Biochemist: Our starting design is a nanobody against a YbbR-like domain-containing protein from Hydrogenothermaceae.

Target: MEKIRKPLLNNWYLKIFALFVAFLLWLNLNYFERAKFELVIPVEVINLPENYKVERIYPNKVNVSVEGNIKNLSRLKLSKIKAFCDASNVKIGENELPVIVQSKEKSLTIKKVEPSYIKVYIKH

Starting nanobody: DVQLVESGGGLVQPGGSLRLSCAASGDKWQFYAMGWYRQAPGKQRELVATIVRTAIRAYADSVKGRFTISRDNAKNTVYLQMNSLRPEDTAVYYCNAIYKRNEQKSVEYWGQGTLVTVSS

Predicted structure:
């Protein structure tokens, strides 16, 4: 008994597979849409040594690009994104510190932080 | 009871500007978040811009650099300054506010919407 595998696989199964892939892509585009947002978040200074005071932070806010699912995005979740810089090793005067962005919300992905470094002026 | 009243919508040419306002009636002035959604014909409602408390502002990527959200807590009013308007910004814009007692409880209020049309 001769098997007619090649023509059926090439013509019928390929067409069905293509329709299935197109359907999955359609679902992905329509159901799991992801939106990009730019957040403007104030920078907090942490771990400041005793007797030191922050004179100035420049800039005192950073732009954070995030991506999340548009249908499930809650504005309440945006408040769980924080920006800070670690002042444990700062000197009196001008310090250039990296900005660390922390998100307690797993449904949001941090894409970019701008600027990535800020200037913190320290005095007694 | 809270009612959100939008104003400032209308017809504008591409590249033009509009300023939307949304005032909350009643005694509640401590909304956790206020913001703007829009819905174009045949599309799902999407978040345009929001301000959470007075510190965090978020913008959809499609409007960043062109739209600015601000809030006047004394008047319990949120504003959306829309510059460099494009035809794709044509939509009904809805004001939204969230009143929050704690992390687990919030009440959401919606305005009736104001139409913005950007066309030649």

How does it sit?

Structural biologist: All the structures and binding effects here are computed, not measured. Numbering runs sequentially along each chain. The binder's Arg57 and Tyr59 in CDR2, and framework Asp61, form backbone hydrogen bonds with a target strand at Val40, Glu38 and Lys36, respectively. Binder Leu47, Thr50, Asn96 and Ile98 gather around target Arg75.

Biochemist: What comes of the first step, aspartate in place of the binder's Ala58?

Structural biologist: It is predicted to weaken binding. Ala58 rests against target Leu39, and a charge probably suits that greasy neighbor poorly. The variant has no reliable pose to confirm this.

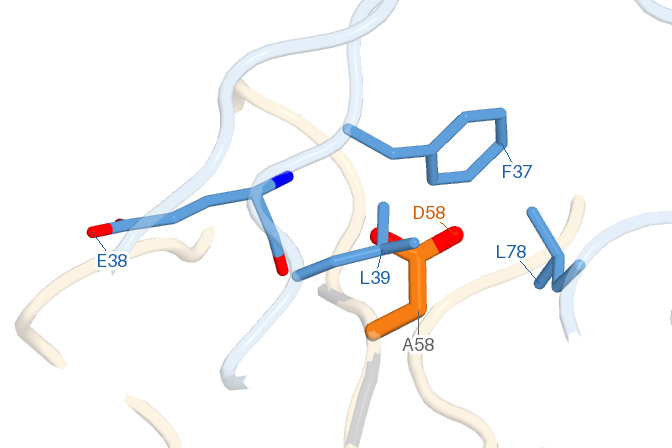
Aspartate (orange) in place of Ala58 (gray), overlaid on the starting pose, with target Phe37, Leu39 and Leu78 in blue. Only one of the repeated predictions is pictured each time, with dashes for its possible hydrogen bonds; the text goes by what most predictions agree on, which may be fewer bonds.

Biochemist: And tryptophan in place of Ile98, in CDR3?

Structural biologist: That is predicted to diminish binding. Isoleucine lies against target Arg75. The bulky ring may not fit there, though its placement is uncertain.

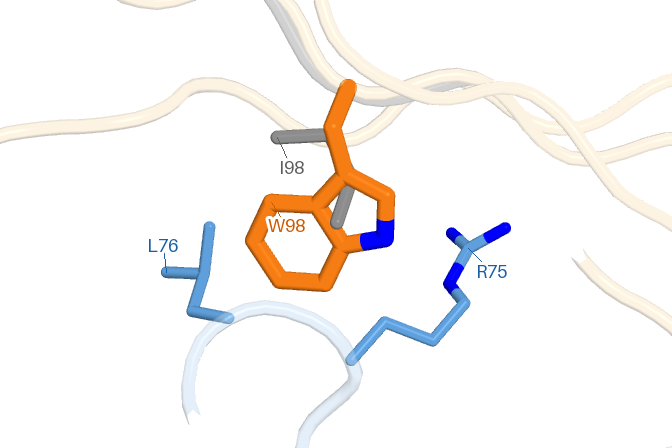
Tryptophan in place of Ile98, overlaid on the starting pose near target Arg75 and Leu76.

Biochemist: What about glycine in place of Ile98?

Structural biologist: This too is predicted to weaken binding, again without a dependable pose. Glycine removes the side chain that meets target Arg75, so the two replacements suggest that a medium size fits best.

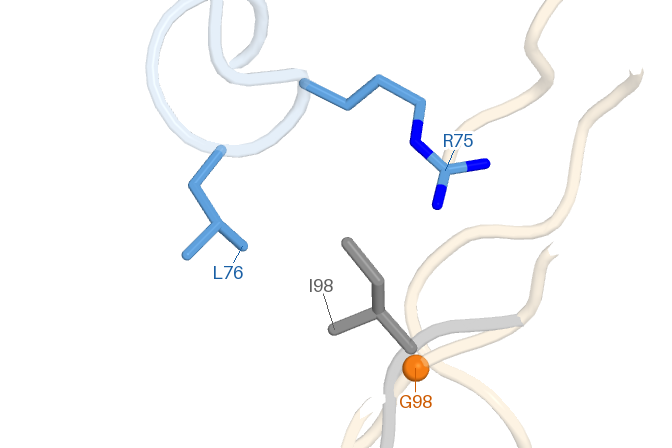
Glycine in place of Ile98, overlaid on the starting pose near target Arg75 and Leu76.

Biochemist: Histidine in place of Ile56, in CDR2?

Structural biologist: Binding is predicted to diminish. Ile56 grazes a mostly hydrophobic target patch including Leu39, Leu78 and Ile81. A polar ring may be unwelcome there, but its contacts are unresolved.

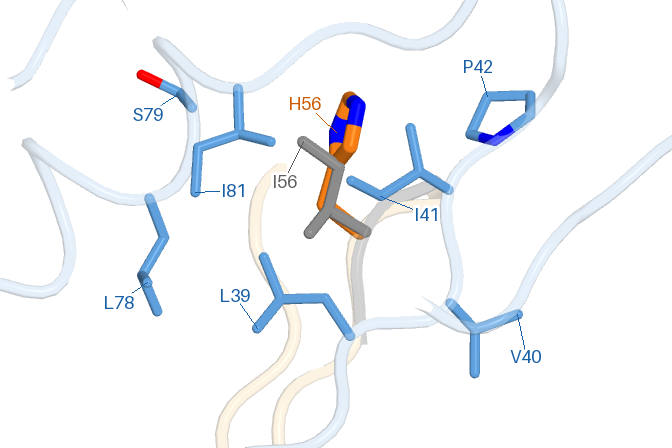
Histidine in place of Ile56, overlaid on the starting pose near target Leu39, Ile41 and Ile81.

Biochemist: Isoleucine in place of Ala58?

Structural biologist: It is predicted to strengthen binding, and this becomes the current lead. Alanine meets only target Leu39, whereas isoleucine also reaches Phe37 and Leu78. Filling that hydrophobic space apparently outweighs the packing that binder Leu47 and Asn96 lose against target Arg75.

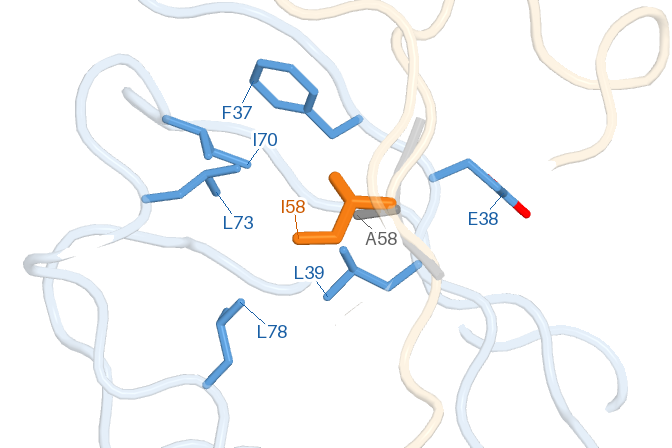
Isoleucine in place of Ala58, with target Phe37, Leu39 and Leu78.

Biochemist: How does glycine in place of Glu108, in CDR3, compare with that lead?

Structural biologist: It is predicted to weaken binding sharply. Glu108 only brushes target Ser74, and the variant cannot be placed reliably, so contacts don't explain the loss. Glycine might make the loop too flexible.

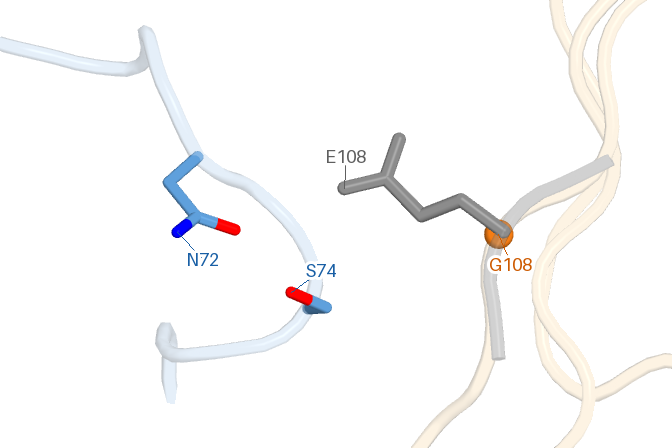
Glycine in place of Glu108, overlaid on the earlier design's pose near target Asn72 and Ser74.

Biochemist: Tryptophan in place of Tyr59?

Structural biologist: This replacement is predicted to diminish binding. In the current lead, tyrosine pairs its backbone with target Glu38 and leans on Val40. A larger ring may disturb that fit, although no trustworthy pose emerges.

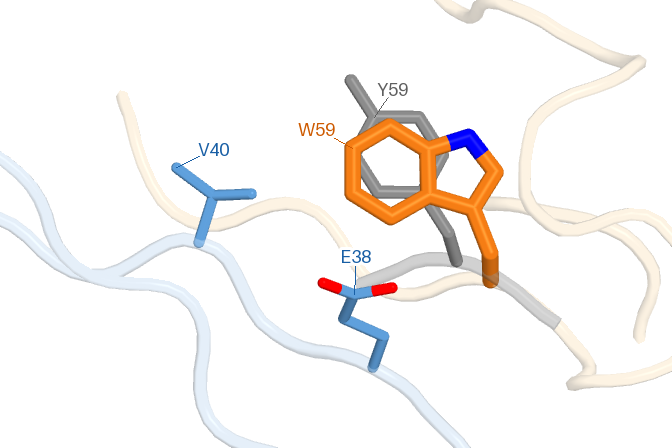
Tryptophan in place of Tyr59, with target Glu38 and Val40.

Biochemist: Glutamate in place of Arg57?

Structural biologist: That is predicted to boost binding greatly. Arginine holds a positive charge near target Lys61, and glutamate turns the likely repulsion into a salt bridge. It keeps the backbone bond to target Val40 and now nestles against that residue. Binder Thr54 also gains contact with target Ser79, while binder Ala55 eases off target Pro42. The current lead now carries Glu57 and Ile58.

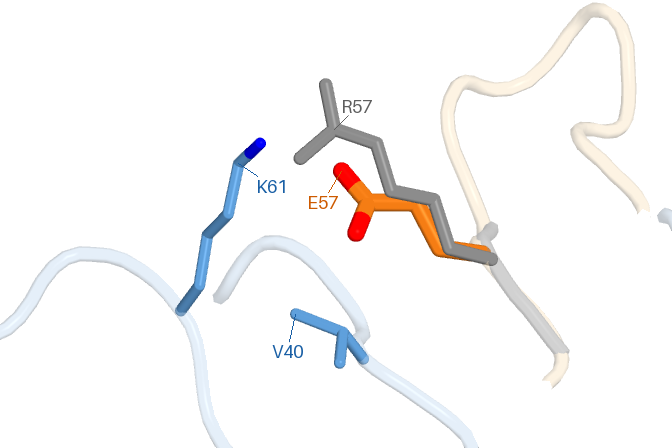
Glutamate in place of Arg57, with target Val40 and Lys61.

Biochemist: What does threonine in place of Ile56 do?

Structural biologist: It is predicted to weaken binding severely. Ile56 by now sits against target Leu39, Ile41 and Ile81, while the smaller, polar threonine only skims the surface. A new salt bridge from binder Glu103 to target Lys77 apparently cannot repay the lost hydrophobic contact.

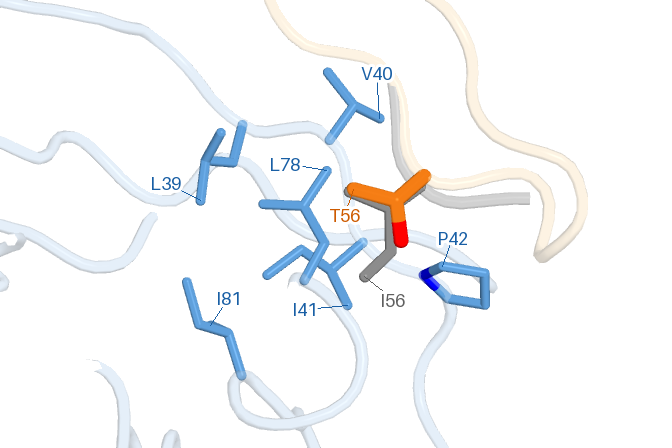
Threonine in place of Ile56, with target Leu39, Ile41 and Ile81.

Biochemist: Tryptophan in place of Glu57?

Structural biologist: Binding is predicted to diminish greatly. Tryptophan keeps the backbone bond and lies against target Val40 and Lys61, but gives up the salt bridge. Bulk seems a poor substitute for charge.

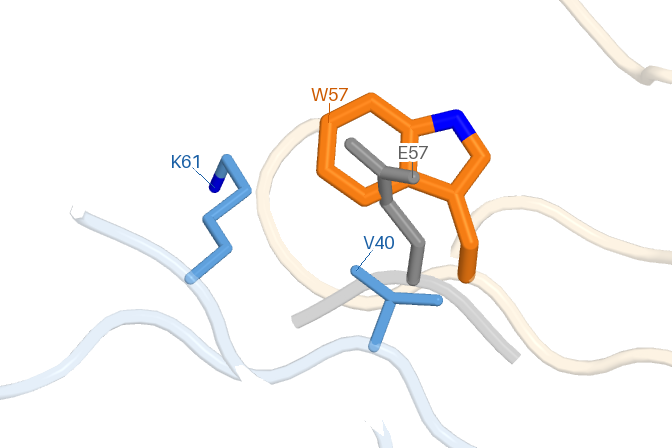
Tryptophan in place of Glu57, with target Val40 and Lys61.

Biochemist: Histidine in place of Tyr59?

Structural biologist: This step is predicted to weaken binding markedly. The backbone bond to target Glu38 survives, but the smaller ring loses contact with Val40. That probably matters more than the salt bridge binder Lys64 gains with target Glu38.

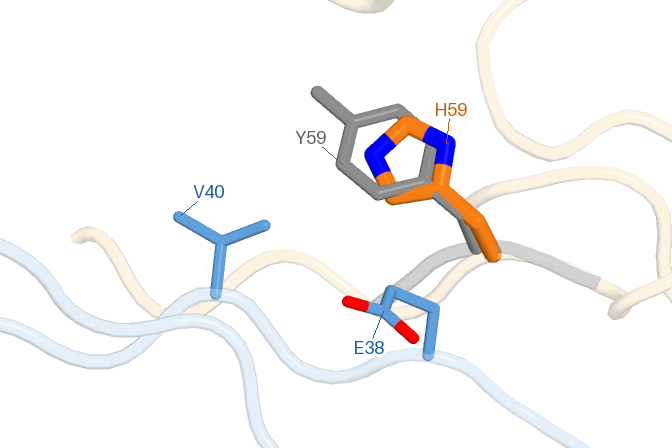
Histidine in place of Tyr59, with target Glu38 and Val40.

Biochemist: Aspartate in place of Glu108?

Structural biologist: It is predicted to leave binding about the same, so the current lead stays. Glutamate hardly reaches target Asn72 and Ser74, and the shorter aspartate makes no lasting contact, suggesting there is little to lose.

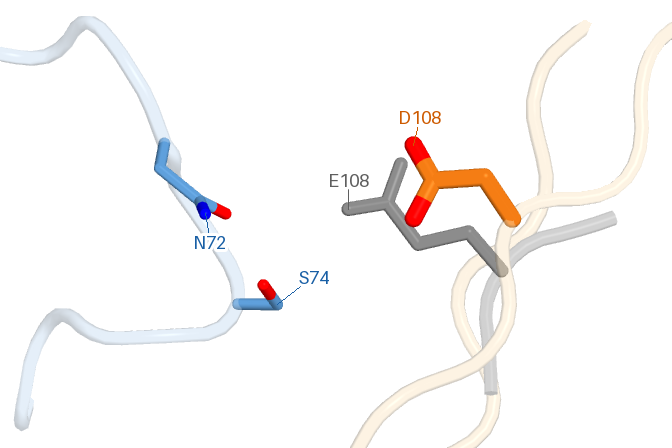
Aspartate in place of Glu108, with target Asn72 and Ser74.

Biochemist: Valine in place of Ala55, in CDR2?

Structural biologist: That is predicted to diminish binding. Valine presses on target Pro42, which alanine only grazes, but other contacts shift. Binder Ile56 trades target Ile41 for Leu78, binder Thr54 leaves target Ser79, and binder Tyr32 loses its hydrogen bond to the target's Leu78 backbone. The added bulk may unsettle the surrounding fit.

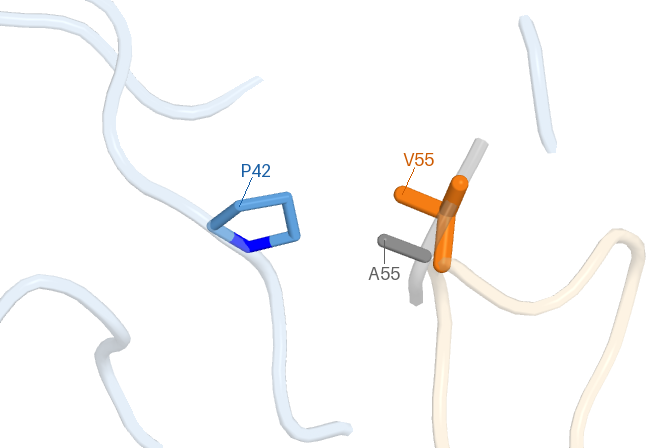
Valine in place of Ala55, with target Pro42.

Biochemist: Leucine in place of Glu57?

Structural biologist: Leucine is predicted to weaken binding. It preserves both the backbone bond and the packing with target Val40, but cannot form a salt bridge with Lys61, which again points to charge.

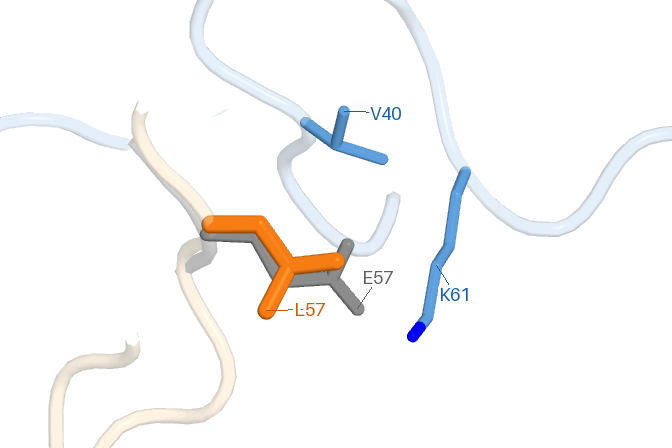
Leucine in place of Glu57, with target Val40 and Lys61.

Biochemist: Threonine in place of Glu108?

Structural biologist: Predicted binding is essentially unchanged, and Glu108 stays. Threonine gives up the faint touch on target Asn72 and Ser74, so neither that contact nor the charge seems necessary.

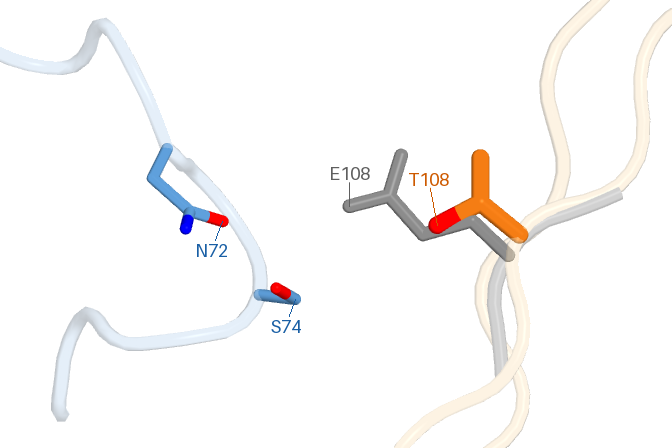
Threonine in place of Glu108, with target Asn72 and Ser74.

Biochemist: Threonine in place of Tyr59?

Structural biologist: It is predicted to diminish binding steeply. Threonine keeps the backbone bond to target Glu38 but loses Val40, and binder Tyr32 loses its hydrogen bonds to the target backbone at Leu76 and Leu78. New contacts from binder Ala60 and Lys64 to target Phe37 and Glu38 apparently do not compensate.

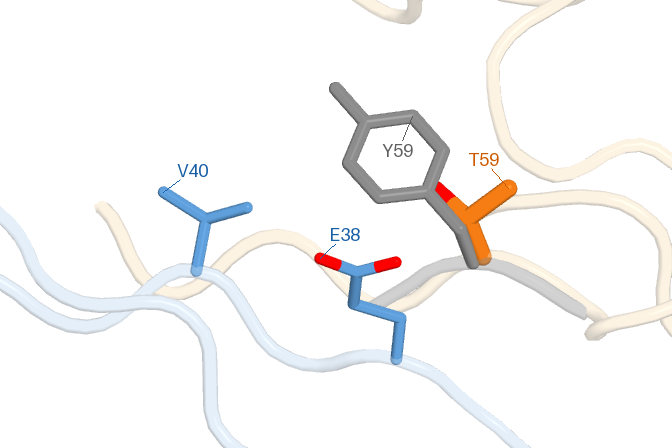
Threonine in place of Tyr59, with target Glu38 and Val40.

Biochemist: Which design comes out best overall?

Structural biologist: The one with glutamate in place of Arg57 and isoleucine in place of Ala58: DVQLVESGGGLVQPGGSLRLSCAASGDKWQFYAMGWYRQAPGKQRELVATIVRTAIEIYADSVKGRFTISRDNAKNTVYLQMNSLRPEDTAVYYCNAIYKRNEQKSVEYWGQGTLVTVSS

Together these are predicted to strengthen binding greatly over the start, with moderate confidence in the modelled interface.

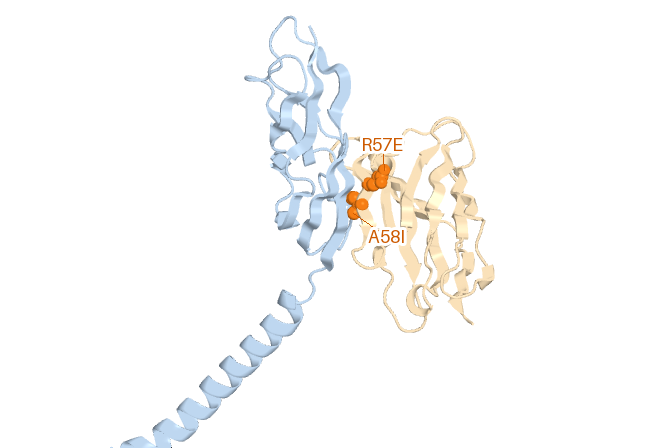
The final complex, with the target pale blue, the binder pale orange, and binder Glu57 and Ile58 as orange spheres.

Biochemist: So what does this target want from a binder?

Structural biologist: The predictions favor backbone pairing from binder positions 57, 59 and 61 along the target strand, supported by well-matched side chains. They favor isoleucine at 56 and 58 against the hydrophobic surface around target Leu39, a negative charge at 57 facing target Lys61, and tyrosine at 59 over target Val40. Binder position 55 does better small, and 98 as isoleucine, which in the final model meets target Leu73 and Ser74.

They disfavor polar residues at 56, aspartate at 58, positive or uncharged residues at 57, and either larger or smaller replacements at 59 and 98, among those tried. Position 108 tolerates aspartate or threonine, but the predictions argue against glycine there.